Client: My target is a bacterial transposase of the IS116/IS110/IS902 family, possibly just one domain, and my binder is an antibody Fv.

Target sequence: MRAALYMGALAAARWNPVIHAFYQRLCAVGKAKKVALTACMRKLLTLLNAMIKSRSPWEHNVASPS

Starting binder: VH: QVQLQQSGPRLVRPSQTLSLTCAISGDSITKSYIEWSWIRQSPSRGLEWLGRTDYDSSWENEYAVSVKSRITVNPDTSRNQFTLQLNSVTPEDTALYYCARSDDLDKGDAFDYWGQGTLVTVSS VL: QSALTQPASVSGSPGQSITISCTGTSSDVDRMYLVTWYQQHPDKAPKVLLYYVSLRASGVSSRFSGSKSGNTASLTISGLQAEDQADYHCSSLVNPTYVVFGGGTKLTVL

Folding the sequences together gives this model.
Amino acid sequence: MRAALYMGALAAARWNPVIHAFYQRLCAVGKAKKVALTACMRKLLTLLNAMIKSRSPWEHNVASPS
Amino acid sequence: QVQLQQSGPRLVRPSQTLSLTCAISGDSITKSYIEWSWIRQSPSRGLEWLGRTDYDSSWENEYAVSVKSRITVNPDTSRNQFTLQLNSVTPEDTALYYCARSDDLDKGDAFDYWGQGTLVTVSS
Amino acid sequence: QSALTQPASVSGSPGQSITISCTGTSSDVDRMYLVTWYQQHPDKAPKVLLYYVSLRASGVSSRFSGSKSGNTASLTISGLQAEDQADYHCSSLVNPTYVVFGGGTKLTVL
């Protein structure tokens, strides 16, 4: 489990622009690579959750057809 | 519920130091991955980020190049607040000043909480 | 002059859709993935509408949507309403790690 999430964060830090920018910032302030990638794992989970929320719930609360 | 409450004088004379305080409730100034910023707004320049402070084992600061030689942002953990000092002000520093919070683990550099704003006039 | 360019004003009638652009330089294309949009009513602080181009902040209507193409991010407001009349700002992260705002766009509803 933890190894698979770590490899996903490693890939995201290279290819996902949001995670990449976050990773670069952490390295620029002197974080060790492992510490920075652990933080990227947390951010990736938060980002994925926001993407899921963005696709579903508010259409249900907003629309009121006639 | 995070709230940011600003205080400080609204009139400052040229060449003096502008000093504002932002008091934080509902969050800790030392919370990991939280950044505490000062932003100002004027009709001629719009919104302008001035600088920030954040805590990660020690305090770190980042300042906009345009004010870097004159600005200091100081955290005060005992009072859970942070201050803006802007030295050697001119009338071009007249603006509406805000403090604001961002969360690197959530919305990144987006400012999700703002103070109420303080209009500072620099005038003789 | 801001590193992010917005039109000074846009207008639309109730029920229409409008789009506000936020354009970086050609060298800023990768940073256009980090764009935040704010709504600001008179005498109020800005409020986050969208972040990372297209993600809606909590409580923001799905009438607000965001996209990017190259070095331009766009905010689209569908079903325009009177309360959408406000100033709109974009922001992003620029090298060095500075936050920069666009010049702002005043939206007038009819």

What is the site like?

Consultant: It is mostly helical, mixing hydrophobic residues such as V18, F22 and L47 with positively charged R25, K31 and K43. Binder residues are marked HC or LC for the heavy or light chain, each numbered sequentially; unmarked residues are the target's. All structures and binding effects here are computational predictions, not experimental measurements.

Client: With the starting binder as the parent sequence, is the LC P96->G variant worth synthesizing for tighter binding?

Consultant: No, it is predicted to bind worse. This CDR-L3 proline has no steady target contact, and the variant cannot be placed reliably, so contacts don't explain the loss. Glycine may loosen a loop that proline stiffens.

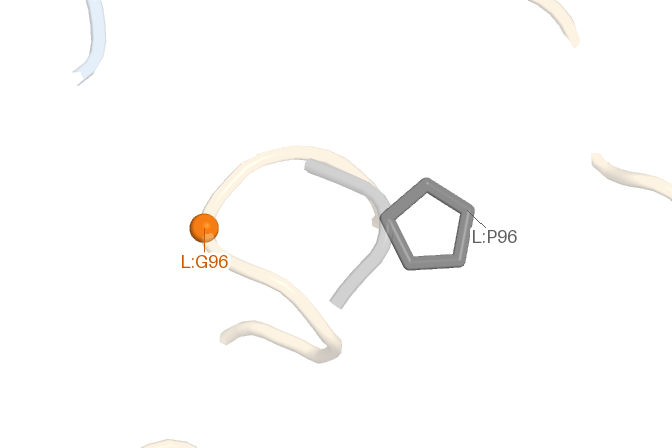
LC P96->G is overlaid on the parent pose, old side chain gray and new orange, with no target residue (blue elsewhere) near enough to draw. The close-ups each come from a single predicted structure, whose polar contacts are dashed; only those that persist from model to model count as bonds in the text.

Client: Will HC D56->A let the binder engage the target more strongly?

Consultant: No, less strongly, by prediction. The CDR-H2 aspartate forms a salt bridge with K31, in a target loop. The variant's pose is uncertain, but alanine has no charge to offer that lysine.

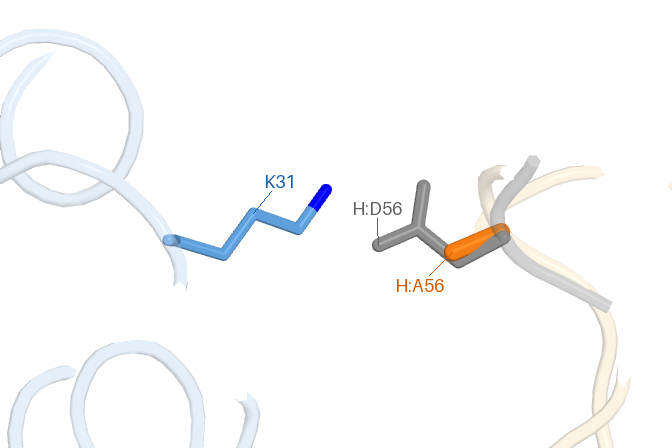
HC D56->A is overlaid on the parent pose beside target K31.

Client: Does the binder bind better with HC D104->G?

Consultant: No, it is expected to bind worse. This CDR-H3 aspartate rests against F22, pairs with R25 and hydrogen-bonds to K43 through its backbone. No dependable pose emerges with glycine, which may both leave a gap and make the loop too flexible.

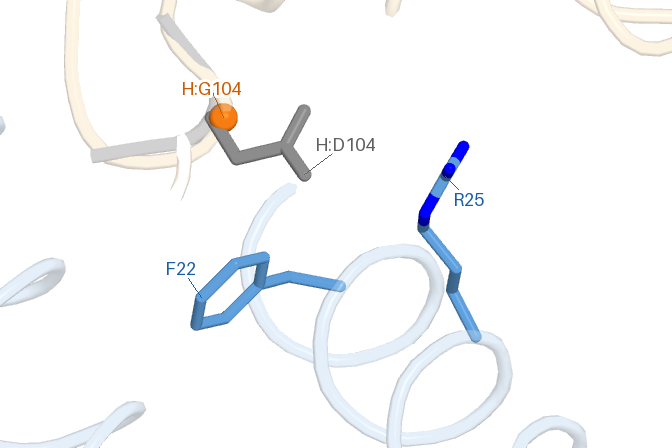
HC D104->G is overlaid on the parent pose with target F22 and R25.

Client: Is binding preserved with HC A110->D plus LC L55->R?

Consultant: No, predicted binding is reduced. HC A110 in CDR-H3 has no steady contact, while LC L55 in CDR-L2 lies against M51. Charge may suit that hydrophobic contact poorly, but the pose is unresolved and either substitution could be responsible.

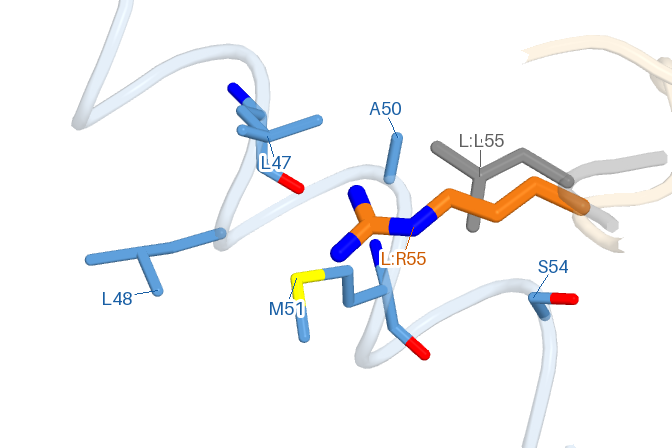
LC L55->R is overlaid on the parent pose near target L47, A50, M51 and S54.

Client: Is HC G108->N with LC Y52->G worth making?

Consultant: No, weaker binding is expected. HC G108 in CDR-H3 only grazes K43, whereas LC Y52 in CDR-L2 covers V18, K43 and L47 and hydrogen-bonds to K43. Losing that ring is a plausible cause, though this trial has no trustworthy pose and cannot separate the substitutions.

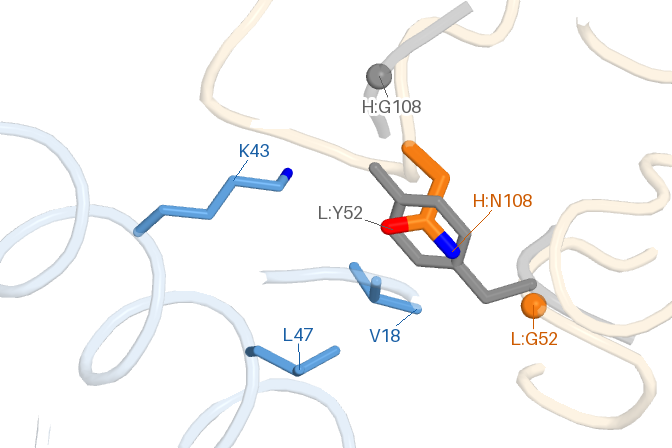
LC Y52->G and HC G108->N are overlaid on the parent pose with target V18, K43 and L47.

Client: Will HC Y33->F make it engage more strongly?

Consultant: No, the computed binding is weaker. This CDR-H1 tyrosine sits against F22 and A39. Phenylalanine removes only the hydroxyl, which has no evident hydrogen bond to the target, and the new pose is uncertain, so contacts leave this unexplained.

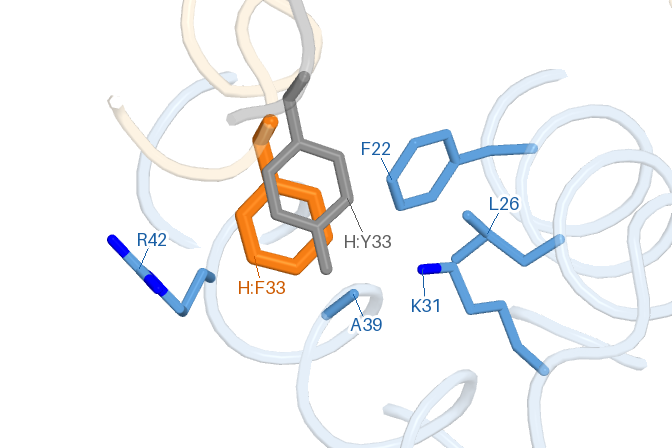
HC Y33->F is shown with target F22, L26, K31, A39 and R42.

Client: Does it bind better with HC D54->M?

Consultant: Yes, far better in the prediction, and this becomes the parent sequence. The CDR-H2 aspartate only brushes R25, and methionine only brushes V29, so direct contacts don't account for so large a gain. Removing a poorly paired charge may lower the cost of shedding water on binding.

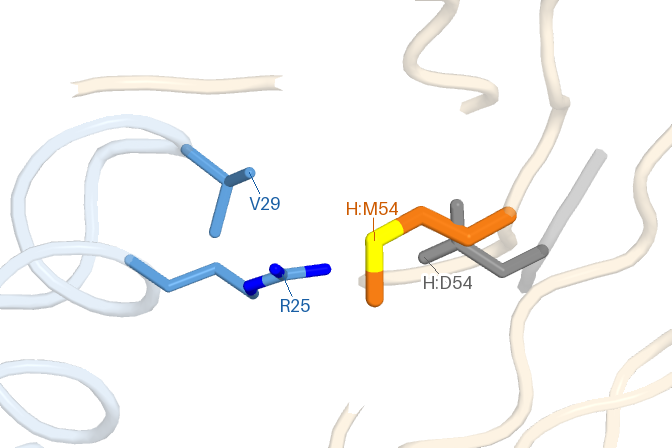
HC D54->M is shown with target R25 and V29.

Client: Is binding preserved with HC G108->A and LC R56->S?

Consultant: No, it is predicted to fall sharply, with no reliable pose. LC R56 in CDR-L2 hydrogen-bonds to the backbone of target S54, which serine may be too short to reach. Alanine could also strain CDR-H3 where glycine skims K43; the blame cannot be divided.

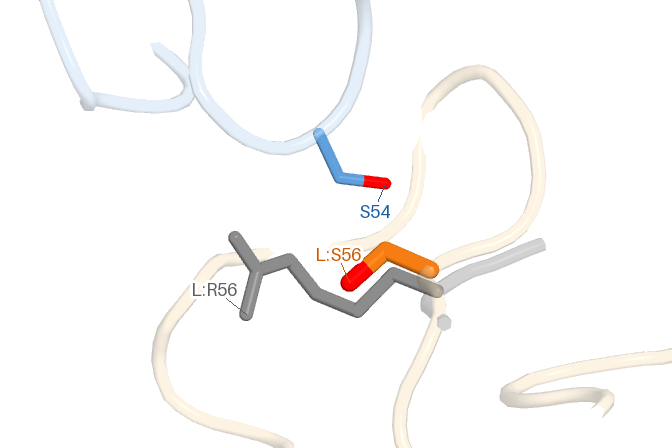
LC R56->S is shown with target S54.

Client: Is HC E60->H worth synthesizing?

Consultant: Yes, likely: predicted binding improves, and it joins the parent sequence. This CDR-H2 glutamate hardly reaches V29, whereas histidine settles against it, a ring plausibly suiting valine better than a carboxylate does. The pose also shifts and HC D109 gains a salt bridge with R25, so the benefit may be partly indirect.

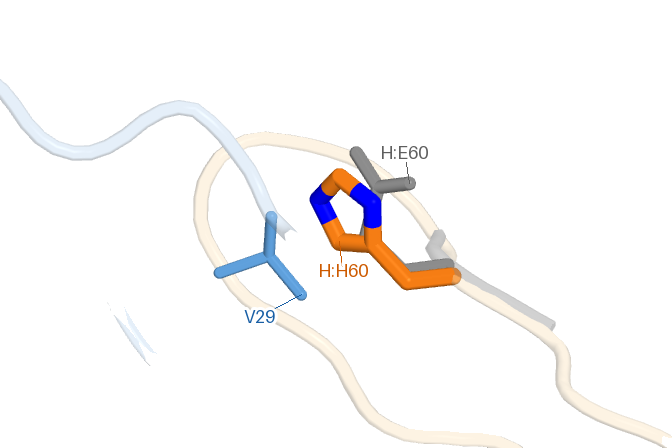
HC E60->H is shown with target V29.

Client: Will HC E35->W with LC Y52->W strengthen engagement?

Consultant: No, modelled binding is far weaker. At HC 35 in CDR-H1, tryptophan trades packing and a salt bridge with R25 for contact with V29, which HC M54 now also presses against. LC W52 still covers V18, K43 and L47 but loses the K43 hydrogen bond. Added bulk seems a poor exchange for these polar interactions, though neither substitution is isolated.

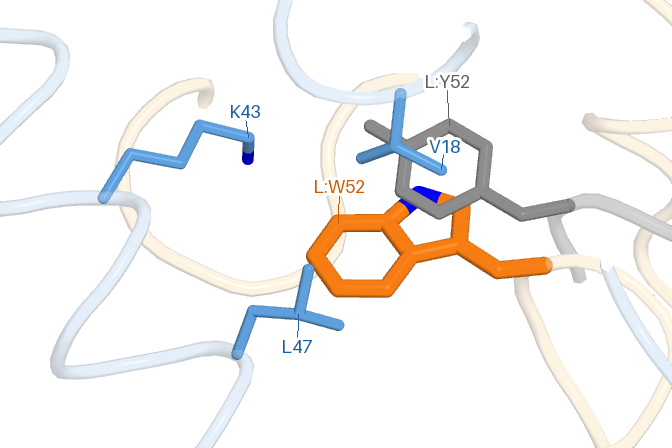
LC Y52->W is shown with target V18, K43 and L47.

Client: Does it bind better with LC Y52->T?

Consultant: No, worse, as computed. Threonine keeps contact with V18 but gives up K43 and L47, suggesting that tyrosine's reach matters. Elsewhere, HC Y33 gains contact with K31, while HC D109 loses its salt bridge to R25.

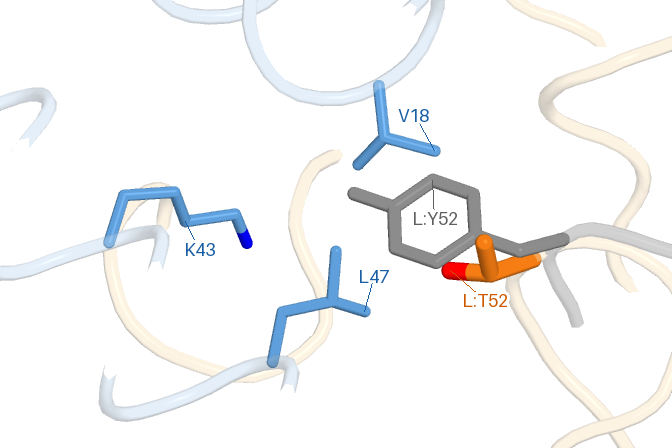
LC Y52->T is shown with target V18, K43 and L47.

Client: Is binding preserved in the LC R56->K variant?

Consultant: Yes, essentially preserved in the prediction, and the parent sequence stays. Lysine loses arginine's side-chain hydrogen bond to the backbone of target S54, but the bond from the binder's own backbone remains. The side-chain bond therefore looks dispensable.

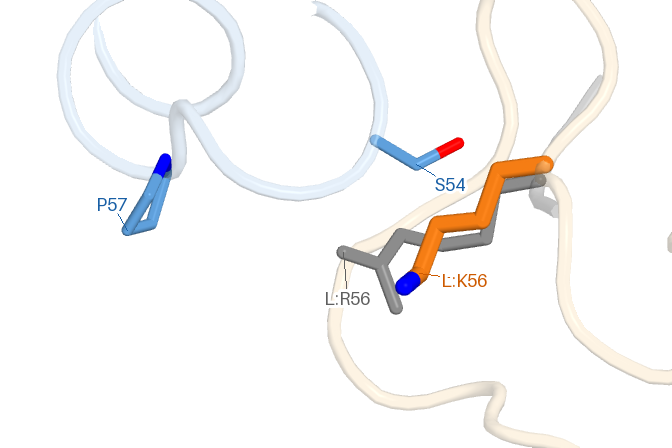
LC R56->K is shown with target S54 and P57.

Client: Is HC D56->E with HC D104->L worth synthesizing?

Consultant: Yes, it is expected to bind better, and both enter the parent sequence. The longer HC E56 keeps the packing and salt bridge with K31 and also reaches V29, while HC H60 gains a hydrogen bond to the V29 backbone. HC L104 gives up the R25 salt bridge but retains the backbone bond to K43 and contact with F22, a natural partner for leucine. This trial alone cannot apportion the credit.

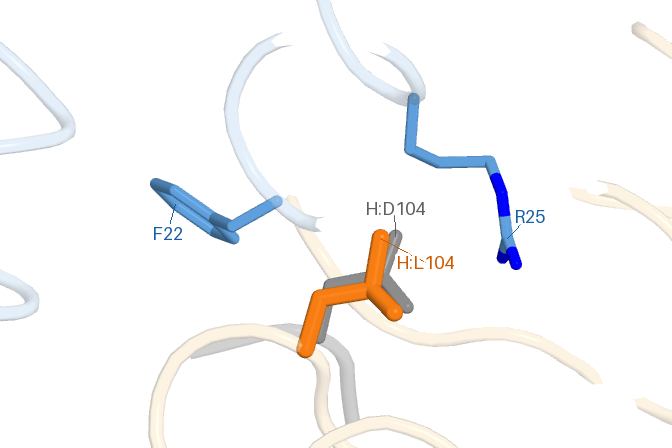
HC D104->L is shown with target F22 and R25.

Client: Will HC G108->P let it engage more strongly?

Consultant: No, much less strongly, by prediction. Glycine makes only glancing contact with K43, and the proline variant has no convincing pose. Proline restricts the backbone, so CDR-H3 may need a shape that glycine allows. That would fit the asparagine and alanine trials, although both carry another substitution.

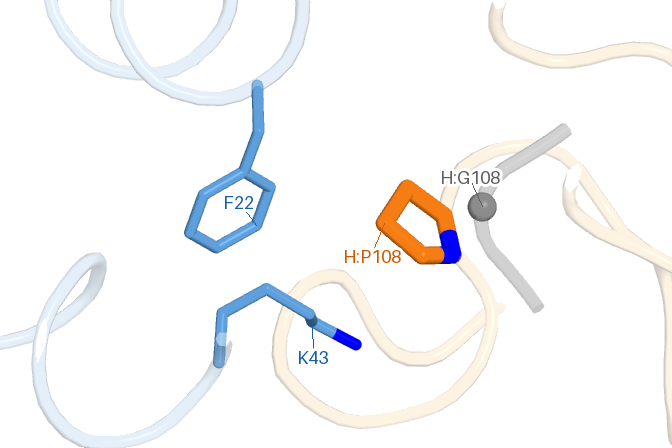
HC G108->P is shown with target F22 and K43.

Client: Does it bind better with LC S54->E?

Consultant: No, predicted binding is about the same, so the parent sequence stands. Serine and glutamate at this CDR-L2 position both merely skim target S54, and the added charge finds no steady partner.

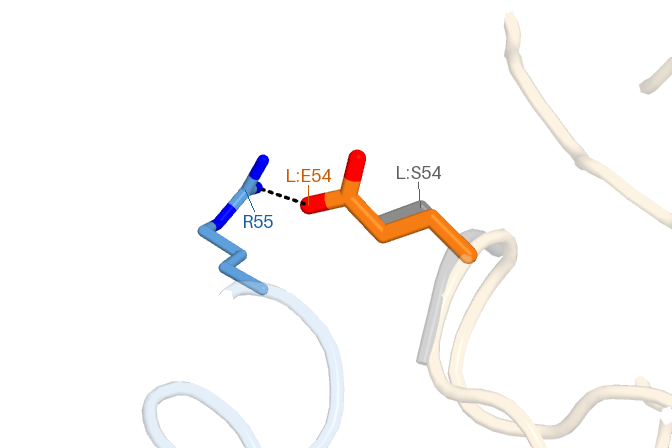
LC S54->E is shown with target R55.

Client: Is binding preserved with HC E56->D and LC R56->K?

Consultant: Yes, computed binding is essentially preserved, and neither is carried forward. Aspartate loses V29 but keeps the K31 salt bridge, and lysine keeps the backbone bond to target S54. Since that lysine alone changes little, the acid's length seems unimportant, pointing indirectly to HC L104 as the source of the earlier paired gain.

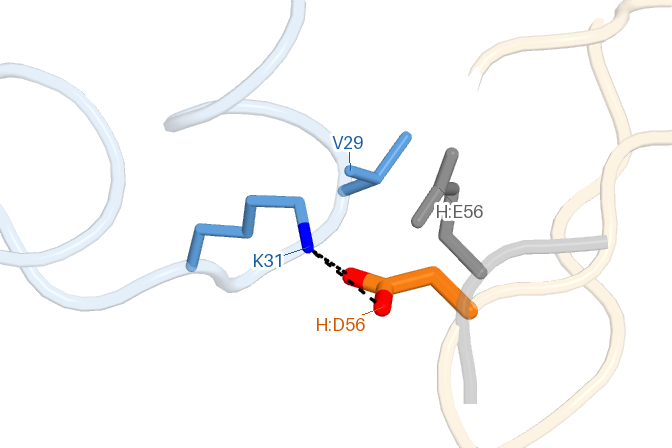
HC E56->D is shown with target V29 and K31.

Client: Which design ranks best overall?

Consultant: The one carrying HC D54->M, HC D56->E, HC E60->H and HC D104->L. It is predicted to bind far better than the start, with a confidently modelled interface.

Its sequence: VH: QVQLQQSGPRLVRPSQTLSLTCAISGDSITKSYIEWSWIRQSPSRGLEWLGRTMYESSWHNEYAVSVKSRITVNPDTSRNQFTLQLNSVTPEDTALYYCARSDLLDKGDAFDYWGQGTLVTVSS VL: QSALTQPASVSGSPGQSITISCTGTSSDVDRMYLVTWYQQHPDKAPKVLLYYVSLRASGVSSRFSGSKSGNTASLTISGLQAEDQADYHCSSLVNPTYVVFGGGTKLTVL

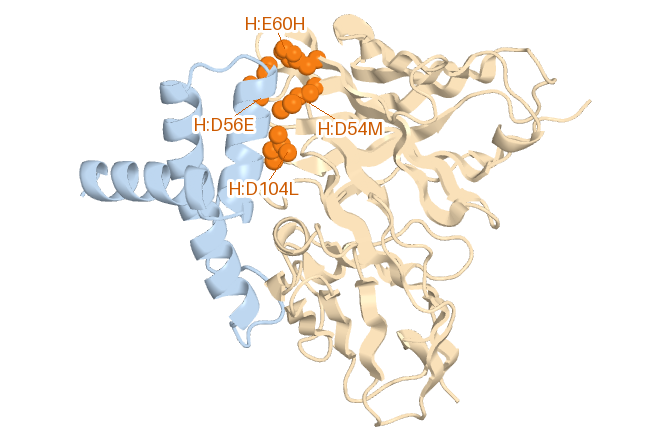
The final complex is shown with the target pale blue, the binder pale orange and side chains differing from the start as orange spheres.

Client: What does this target want from a binder?

Consultant: The predictions favor hydrophobic packing combined with well-placed acids. HC Y33, HC L104 and HC L105 gather around F22, while the CDR-H3 backbone hydrogen-bonds to K43. LC Y52 supplies a ring across V18 and L47 and a hydrogen bond to K43, with LC L34 against V18 and A21, and LC L55 against A50 and M51. HC E35 and HC D109 pair with R25, and either acid at HC 56 serves K31.

Acids are not favored everywhere, despite the target's positive charges. Near V29, methionine at HC 54 and histidine at HC 60 fare better, and HC 104 appears to need a side chain against F22 more than a charge. LC 56 accepts arginine or lysine.

The predictions argue against removing the acid at HC 56, shrinking LC Y52, dropping the HC Y33 hydroxyl, or putting tryptophans at both HC 35 and LC 52. They also disfavor substitutions likely to alter loop shape: glycine at HC 104 or LC 96, and proline at HC 108.